The starting design, a 63-residue minibinder, lay against a ZP domain-containing protein from Panagrolaimus with its first strand paired to a target strand, its helix across the adjoining sheet and its tail along nearby loops. All structures and outcomes described here were computed predictions, and none was measured in a laboratory.

Target sequence: MINFRLIFYGVILTFLSQNFVESQPSFEMDNGLIGVPDIQCNSDTIEMRFKTKKKFTGKIFVQGHYGNPECKVDYGQVAKDGRPVGGIKLSHGACDMDRQRMIRPEGMQFSTVIVISFHPLFVTKVDRAFHINCLYREADQTVNQELEVR

Starting binder sequence: QAQAQVFIFNLSADDDDDDDPEEVSPSNAMPYTPRQRRRARRLKRFFKRLAKRYGRLPLEALQ

In silico complex, binder last:
Amino acid sequence: MINFRLIFYGVILTFLSQNFVESQPSFEMDNGLIGVPDIQCNSDTIEMRFKTKKKFTGKIFVQGHYGNPECKVDYGQVAKDGRPVGGIKLSHGACDMDRQRMIRPEGMQFSTVIVISFHPLFVTKVDRAFHINCLYREADQTVNQELEVR
Amino acid sequence: QAQAQVFIFNLSADDDDDDDPEEVSPSNAMPYTPRQRRRARRLKRFFKRLAKRYGRLPLEALQ
């Protein structure tokens, strides 16, 4: 009985990898990110915005939560009206976001891993993952714009 | 006084041995801790191992 839950996480990763068919083509996407995404550490959310070379028709999602629509934005449905931009906005603690108390300096840290993917089914060479940390010191005011990541 | 730190990873299995995650932070931002850097490197290695083992990593494998 106990081993069913322990097998779930390891077996799922192994199961999904068994669906790899070597005959399927590896895609080089004629698209990609422009520059570094704009990450905003708000008081109650982490927001990420990005630009692409061509219309973005892929997905942005929290790693480990690809099947959770609250943790994903799918741009495949807007292909005709697509724009070369995208983003995601996550409430603090959503989608298993890591929360840690900092001691020196005192404050809070929220961390998440976000994936931007360009192909509807497979990871490609232009895909990127982002390990984001939002650091909030005991004083809750942003006093320097140079502390924000571009 | 919120500060954003980000590490950027490639997700493909590639002969190009680019093991270090790309850091993006302002010049006077709070420095990344050794623990944060170690986590970023582990995450990058995890993605590279998945991609390398299977040749083509489906998006569902990231869930």

Binder residues Gln3, Gln5, Phe7 and Phe9 formed backbone hydrogen bonds with target Leu135, Asn133, His131 and Ala129, respectively. In the binder's tail, Leu57, Leu59 and Leu62 covered a largely hydrophobic target surface that included Phe61, Phe122 and Val123. Each candidate was derived from the best design so far, called the parent sequence.

The I8V/M30Y candidate showed better predicted binding and became the parent sequence. Val8 preserved the isoleucine's packing against target Arg128 and Phe130, while Tyr30, in a loop, retained target Pro105 and Leu135 and also reached Arg137. Aromatic rings pack well against arginine, but neither mutation was tested alone.

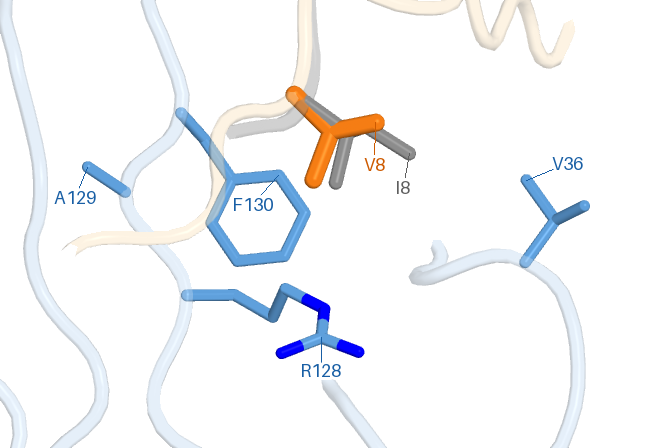
I8V is shown with the old side chain in gray, the new one in orange, and target Val36, Arg128, Ala129 and Phe130 in blue. The close-ups each come from a single predicted structure, whose polar contacts are dashed; some don't hold up in repeat predictions, and the text doesn't count them.

With V6A, the modelled complex stayed about as stable as before, and the parent sequence was kept. Val6, in the first strand, had touched target Ile39, Phe130 and Ile132, whereas alanine reached only Ile132. The extra packing was apparently dispensable.

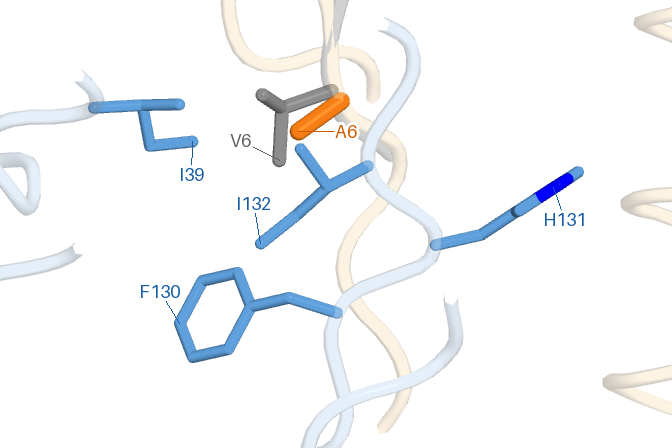
V6A is shown beside target Ile39, Phe130, His131 and Ile132.

The predicted binding of F9N/E60N fell far below that of the parent sequence. Phe9 had packed from the strand against target Ala129 and His131, and Glu60 from the tail against target Tyr66. Losing the ring may have been costly, but the candidate could not be placed reliably, and the two effects could not be separated.

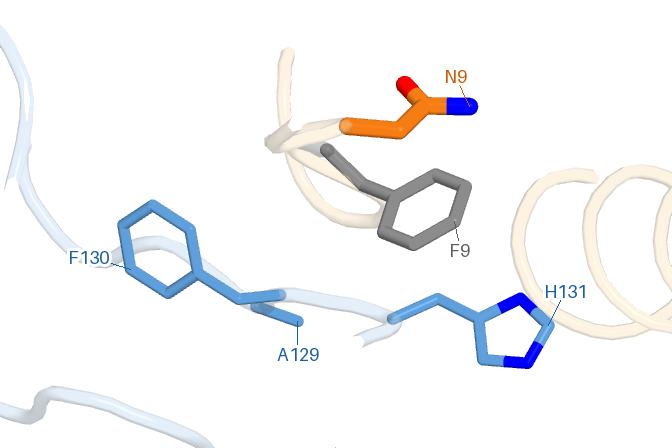
F9N, laid onto the earlier design's pose, is shown with target Ala129, Phe130 and His131.

By the model's reckoning, L11M was a weaker binder than the parent sequence. Leu11, in the loop after the first strand, had rested on target Val123 and Ala129. Flexible methionine may have filled this site less firmly, although no dependable structure emerged to show it.

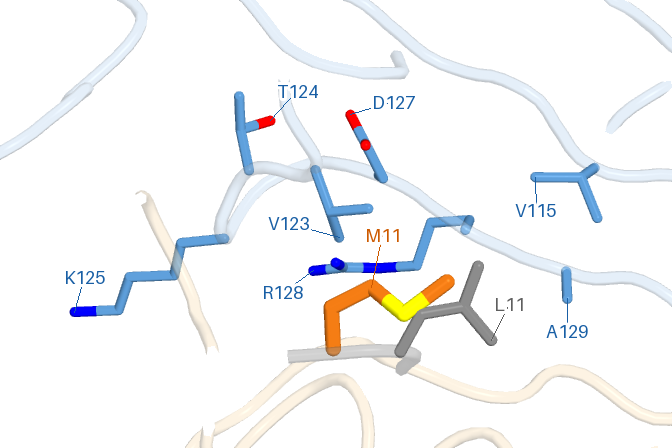
L11M is shown among target residues including Val115, Val123 and Ala129.

Introduced into the parent sequence, L57F produced a loss in predicted binding. Leu57 had held the tail to target Val123 through packing and a backbone hydrogen bond. The candidate's placement was uncertain, so contacts could not explain the loss.

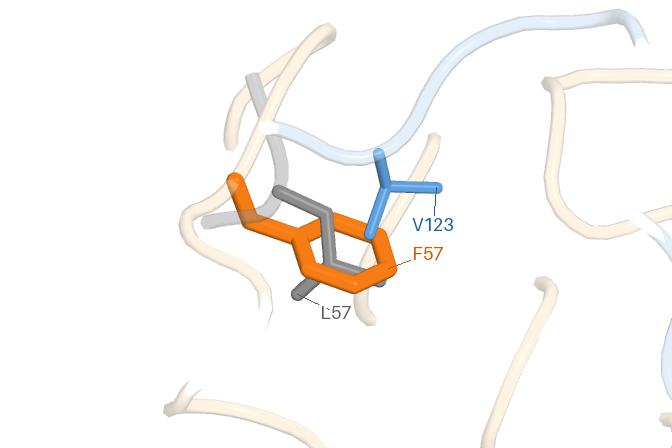
L57F is shown next to target Val123.

Following Q5N, computed affinity increased greatly, and the mutation was carried forward. Asn5 kept the strand's backbone bond to target Asn133 and added a side-chain hydrogen bond to it. Being one methylene shorter probably put the amide in better register with its partner. Elsewhere, binder Phe7 gained packing on target His131, binder Tyr30 exchanged target Pro105 for Asn133 and a hydrogen bond to Gln109, and binder Val8 lost target Arg128.

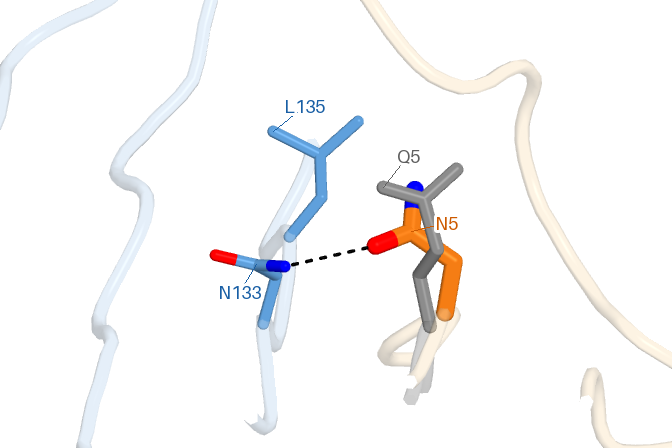
Q5N is shown with target Asn133 and Leu135.

The E60M candidate showed poorer predicted binding than the parent sequence. Glu60 had lain against target Tyr66, whereas methionine found no lasting partner. Added hydrophobicity seemed of little use at this tail position.

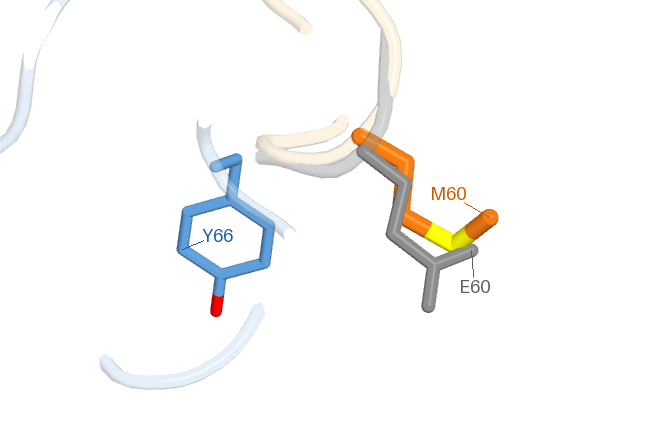
E60M is shown near target Tyr66.

Owing to L11F/Y32P, the modelled complex strengthened, and both mutations entered the parent sequence. Phe11 kept the leucine's contacts with target Val123, Asp127, Arg128 and Ala129 and extended to Val115. Binder loop position 32 made no persistent contact before or after. Binder Val8 regained target Arg128, while binder Asn10, Ser12 and Tyr30 gave up contacts. Fuller packing by the rigid ring was a plausible cause, though proline may also have helped by stiffening its loop.

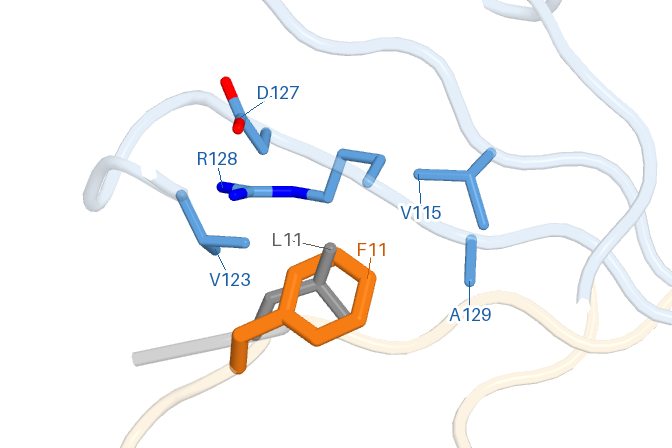
L11F is shown with target Val115, Val123, Asp127, Arg128 and Ala129.

In predicted binding, F46M/L62H underperformed the parent sequence. Helix position 46 only grazed target Gln63 with either residue. In the tail, His62 kept target Phe61 and Val115 but traded packing on Val123 for Gln63. Losses elsewhere included a salt bridge from binder Arg39 to target Asp98. A polar imidazole may have suited this hydrophobic patch poorly, but its effect was not isolated.

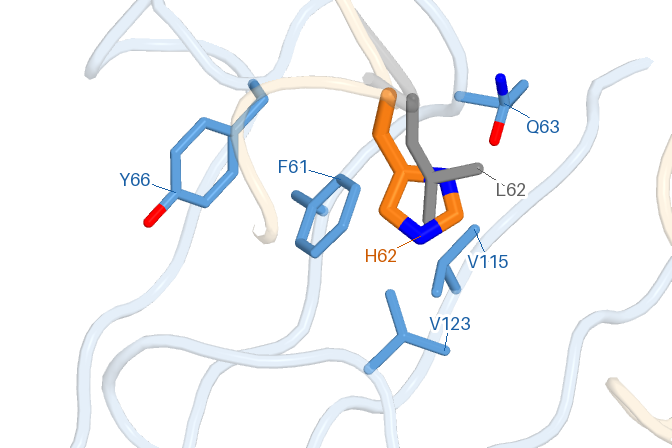
L62H is shown among target Phe61, Gln63, Tyr66, Val115 and Val123.

The model rated F7T/L57E a far weaker binder than the parent sequence. Both positions kept their backbone hydrogen bonds, but Thr7 lost the ring's packing on target His131, and Glu57 lost the leucine's packing on target Val123. Among other shifts, the binder's Arg39 salt bridge disappeared. Backbone pairing apparently needed side-chain support at one or both sites.

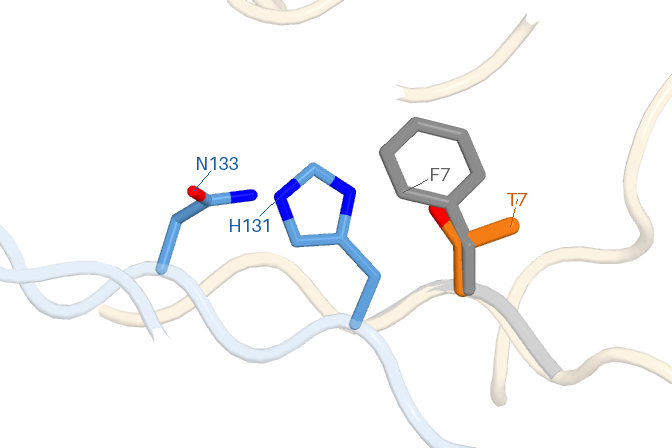
F7T is shown beside target His131 and Asn133.

Placed in the parent sequence, Q3L/K52R produced no net change in predicted binding and was not retained. Leu3 kept the strand pairing and replaced a hydrogen bond to target Arg137 with packing, perhaps an even exchange. Helix position 52 had no regular target partner in either form.

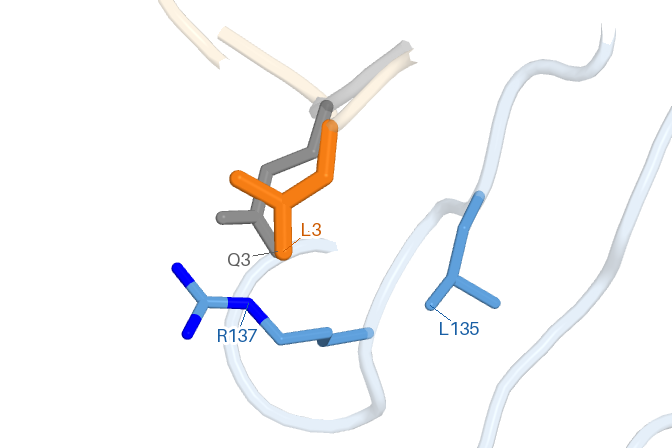
Q3L is shown with target Leu135 and Arg137.

Following R56I, expected affinity was maintained, and the parent sequence stood. Arg56 in the tail had packed on target Phe122, and isoleucine added target Pro25 and Phe27. The wider contact brought no evident benefit.

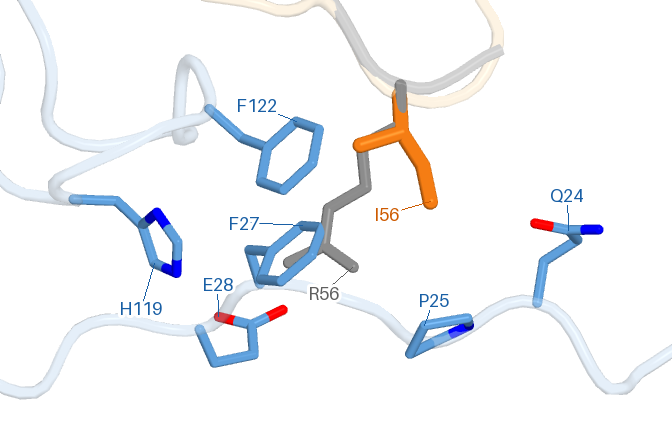
R56I is shown among target residues including Pro25, Phe27 and Phe122.

K52R alone showed essentially unchanged predicted binding and was not adopted. The exchange conserved the positive charge at a helix position where neither side chain consistently met the target.

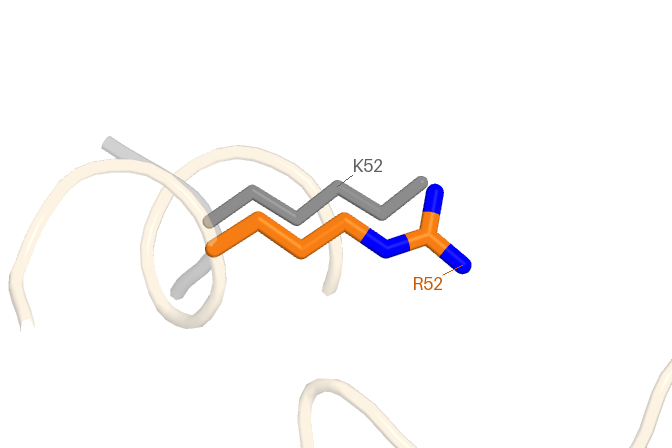
K52R is shown with no target residue close enough to be drawn.

With L57F/E60D, the modelled complex held about as well as before, leaving the parent sequence in place. Phe57 retained the backbone bond and packing with target Val123, and Asp60 still lay on target Tyr66, although binder Leu59 lost its contact with Val123. The earlier penalty for L57F thus appeared to depend on context, either the accompanying aspartate or the mutations adopted since.

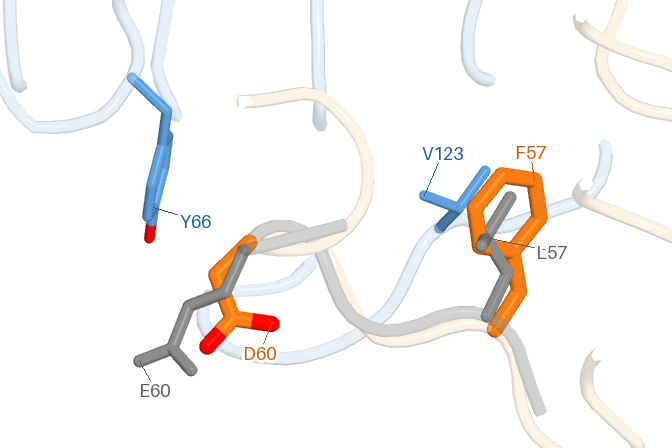
L57F/E60D is shown with target Tyr66 and Val123.

The computed binding of V8F/Q63S fell short of the parent sequence's. Despite its size, Phe8 kept only target Phe130 and lost Arg128, and the binder's Arg39 salt bridge was lost too. The binder's terminal residue 63 merely brushed the target either way. The ring may have been too bulky for this strand position, though a cost from serine could not be excluded.

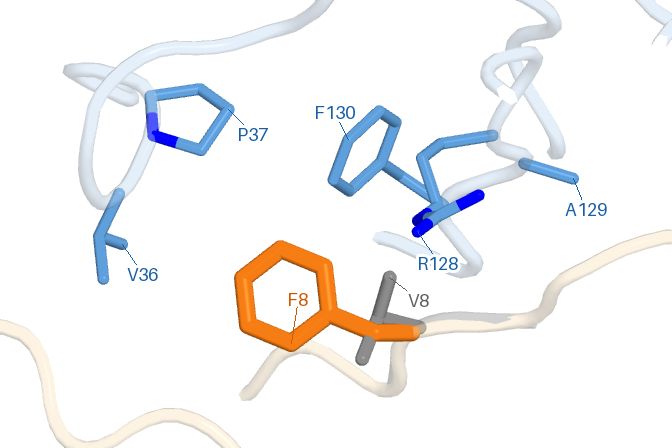
V8F is shown near target residues including Val36, Arg128 and Phe130.

As the model judged it, F11Y/R39E was a far weaker binder than the parent sequence. Tyr11 brought a hydroxyl into a partly hydrophobic site and lost target Arg128 and Ala129. On the helix, Glu39 replaced the salt bridge to target Asp98 with a like charge and scarcely reached target His131. Binder Phe7, Leu59 and Leu62 also lost packing. Either mutation could have driven the decline.

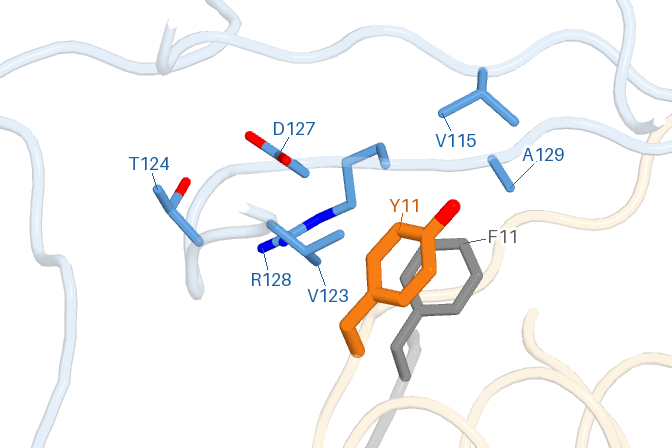
F11Y is shown among target residues including Val115, Val123, Arg128 and Ala129.

The best design overall carried Q5N/I8V/L11F/M30Y/Y32P and was predicted to bind far better than the starting design, with a confidently modelled interface.

Final binder sequence: QAQANVFVFNFSADDDDDDDPEEVSPSNAYPPTPRQRRRARRLKRFFKRLAKRYGRLPLEALQ

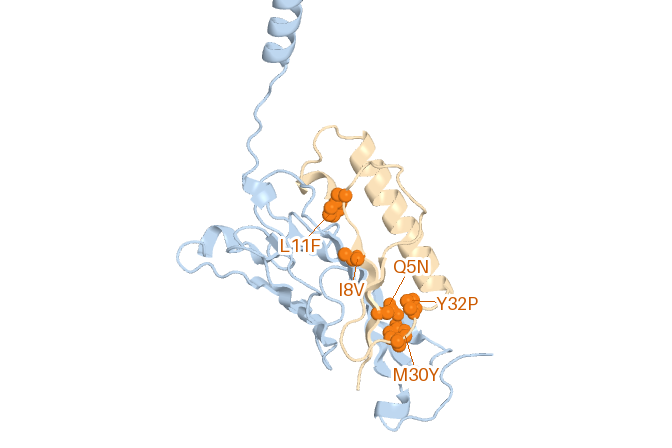
The final complex is shown with the target in pale blue, the binder in pale orange and the side chains that differ from the start as orange spheres.

The predictions favored a binder strand paired to the target through positions 3, 5, 7 and 9, with asparagine at 5 as the clearest single gain. On evidence mostly from paired mutations, they also favored phenylalanine at binder positions 7, 9 and 11, a compact aliphatic residue at 8, tyrosine at 30, and arginine at 39 facing target Asp98. In the binder's tail, they favored hydrophobic residues at 57 and 62 and an acidic one at 60, around the closely packed but unvaried Leu59. Positions 3, 6, 52 and 56 tolerated the changes tried. The predictions argued against methionine at 11 or 60 and, less directly, against polar replacements at 7, 9, 11, 57 or 62, bulk at 8, and charge reversal at 39.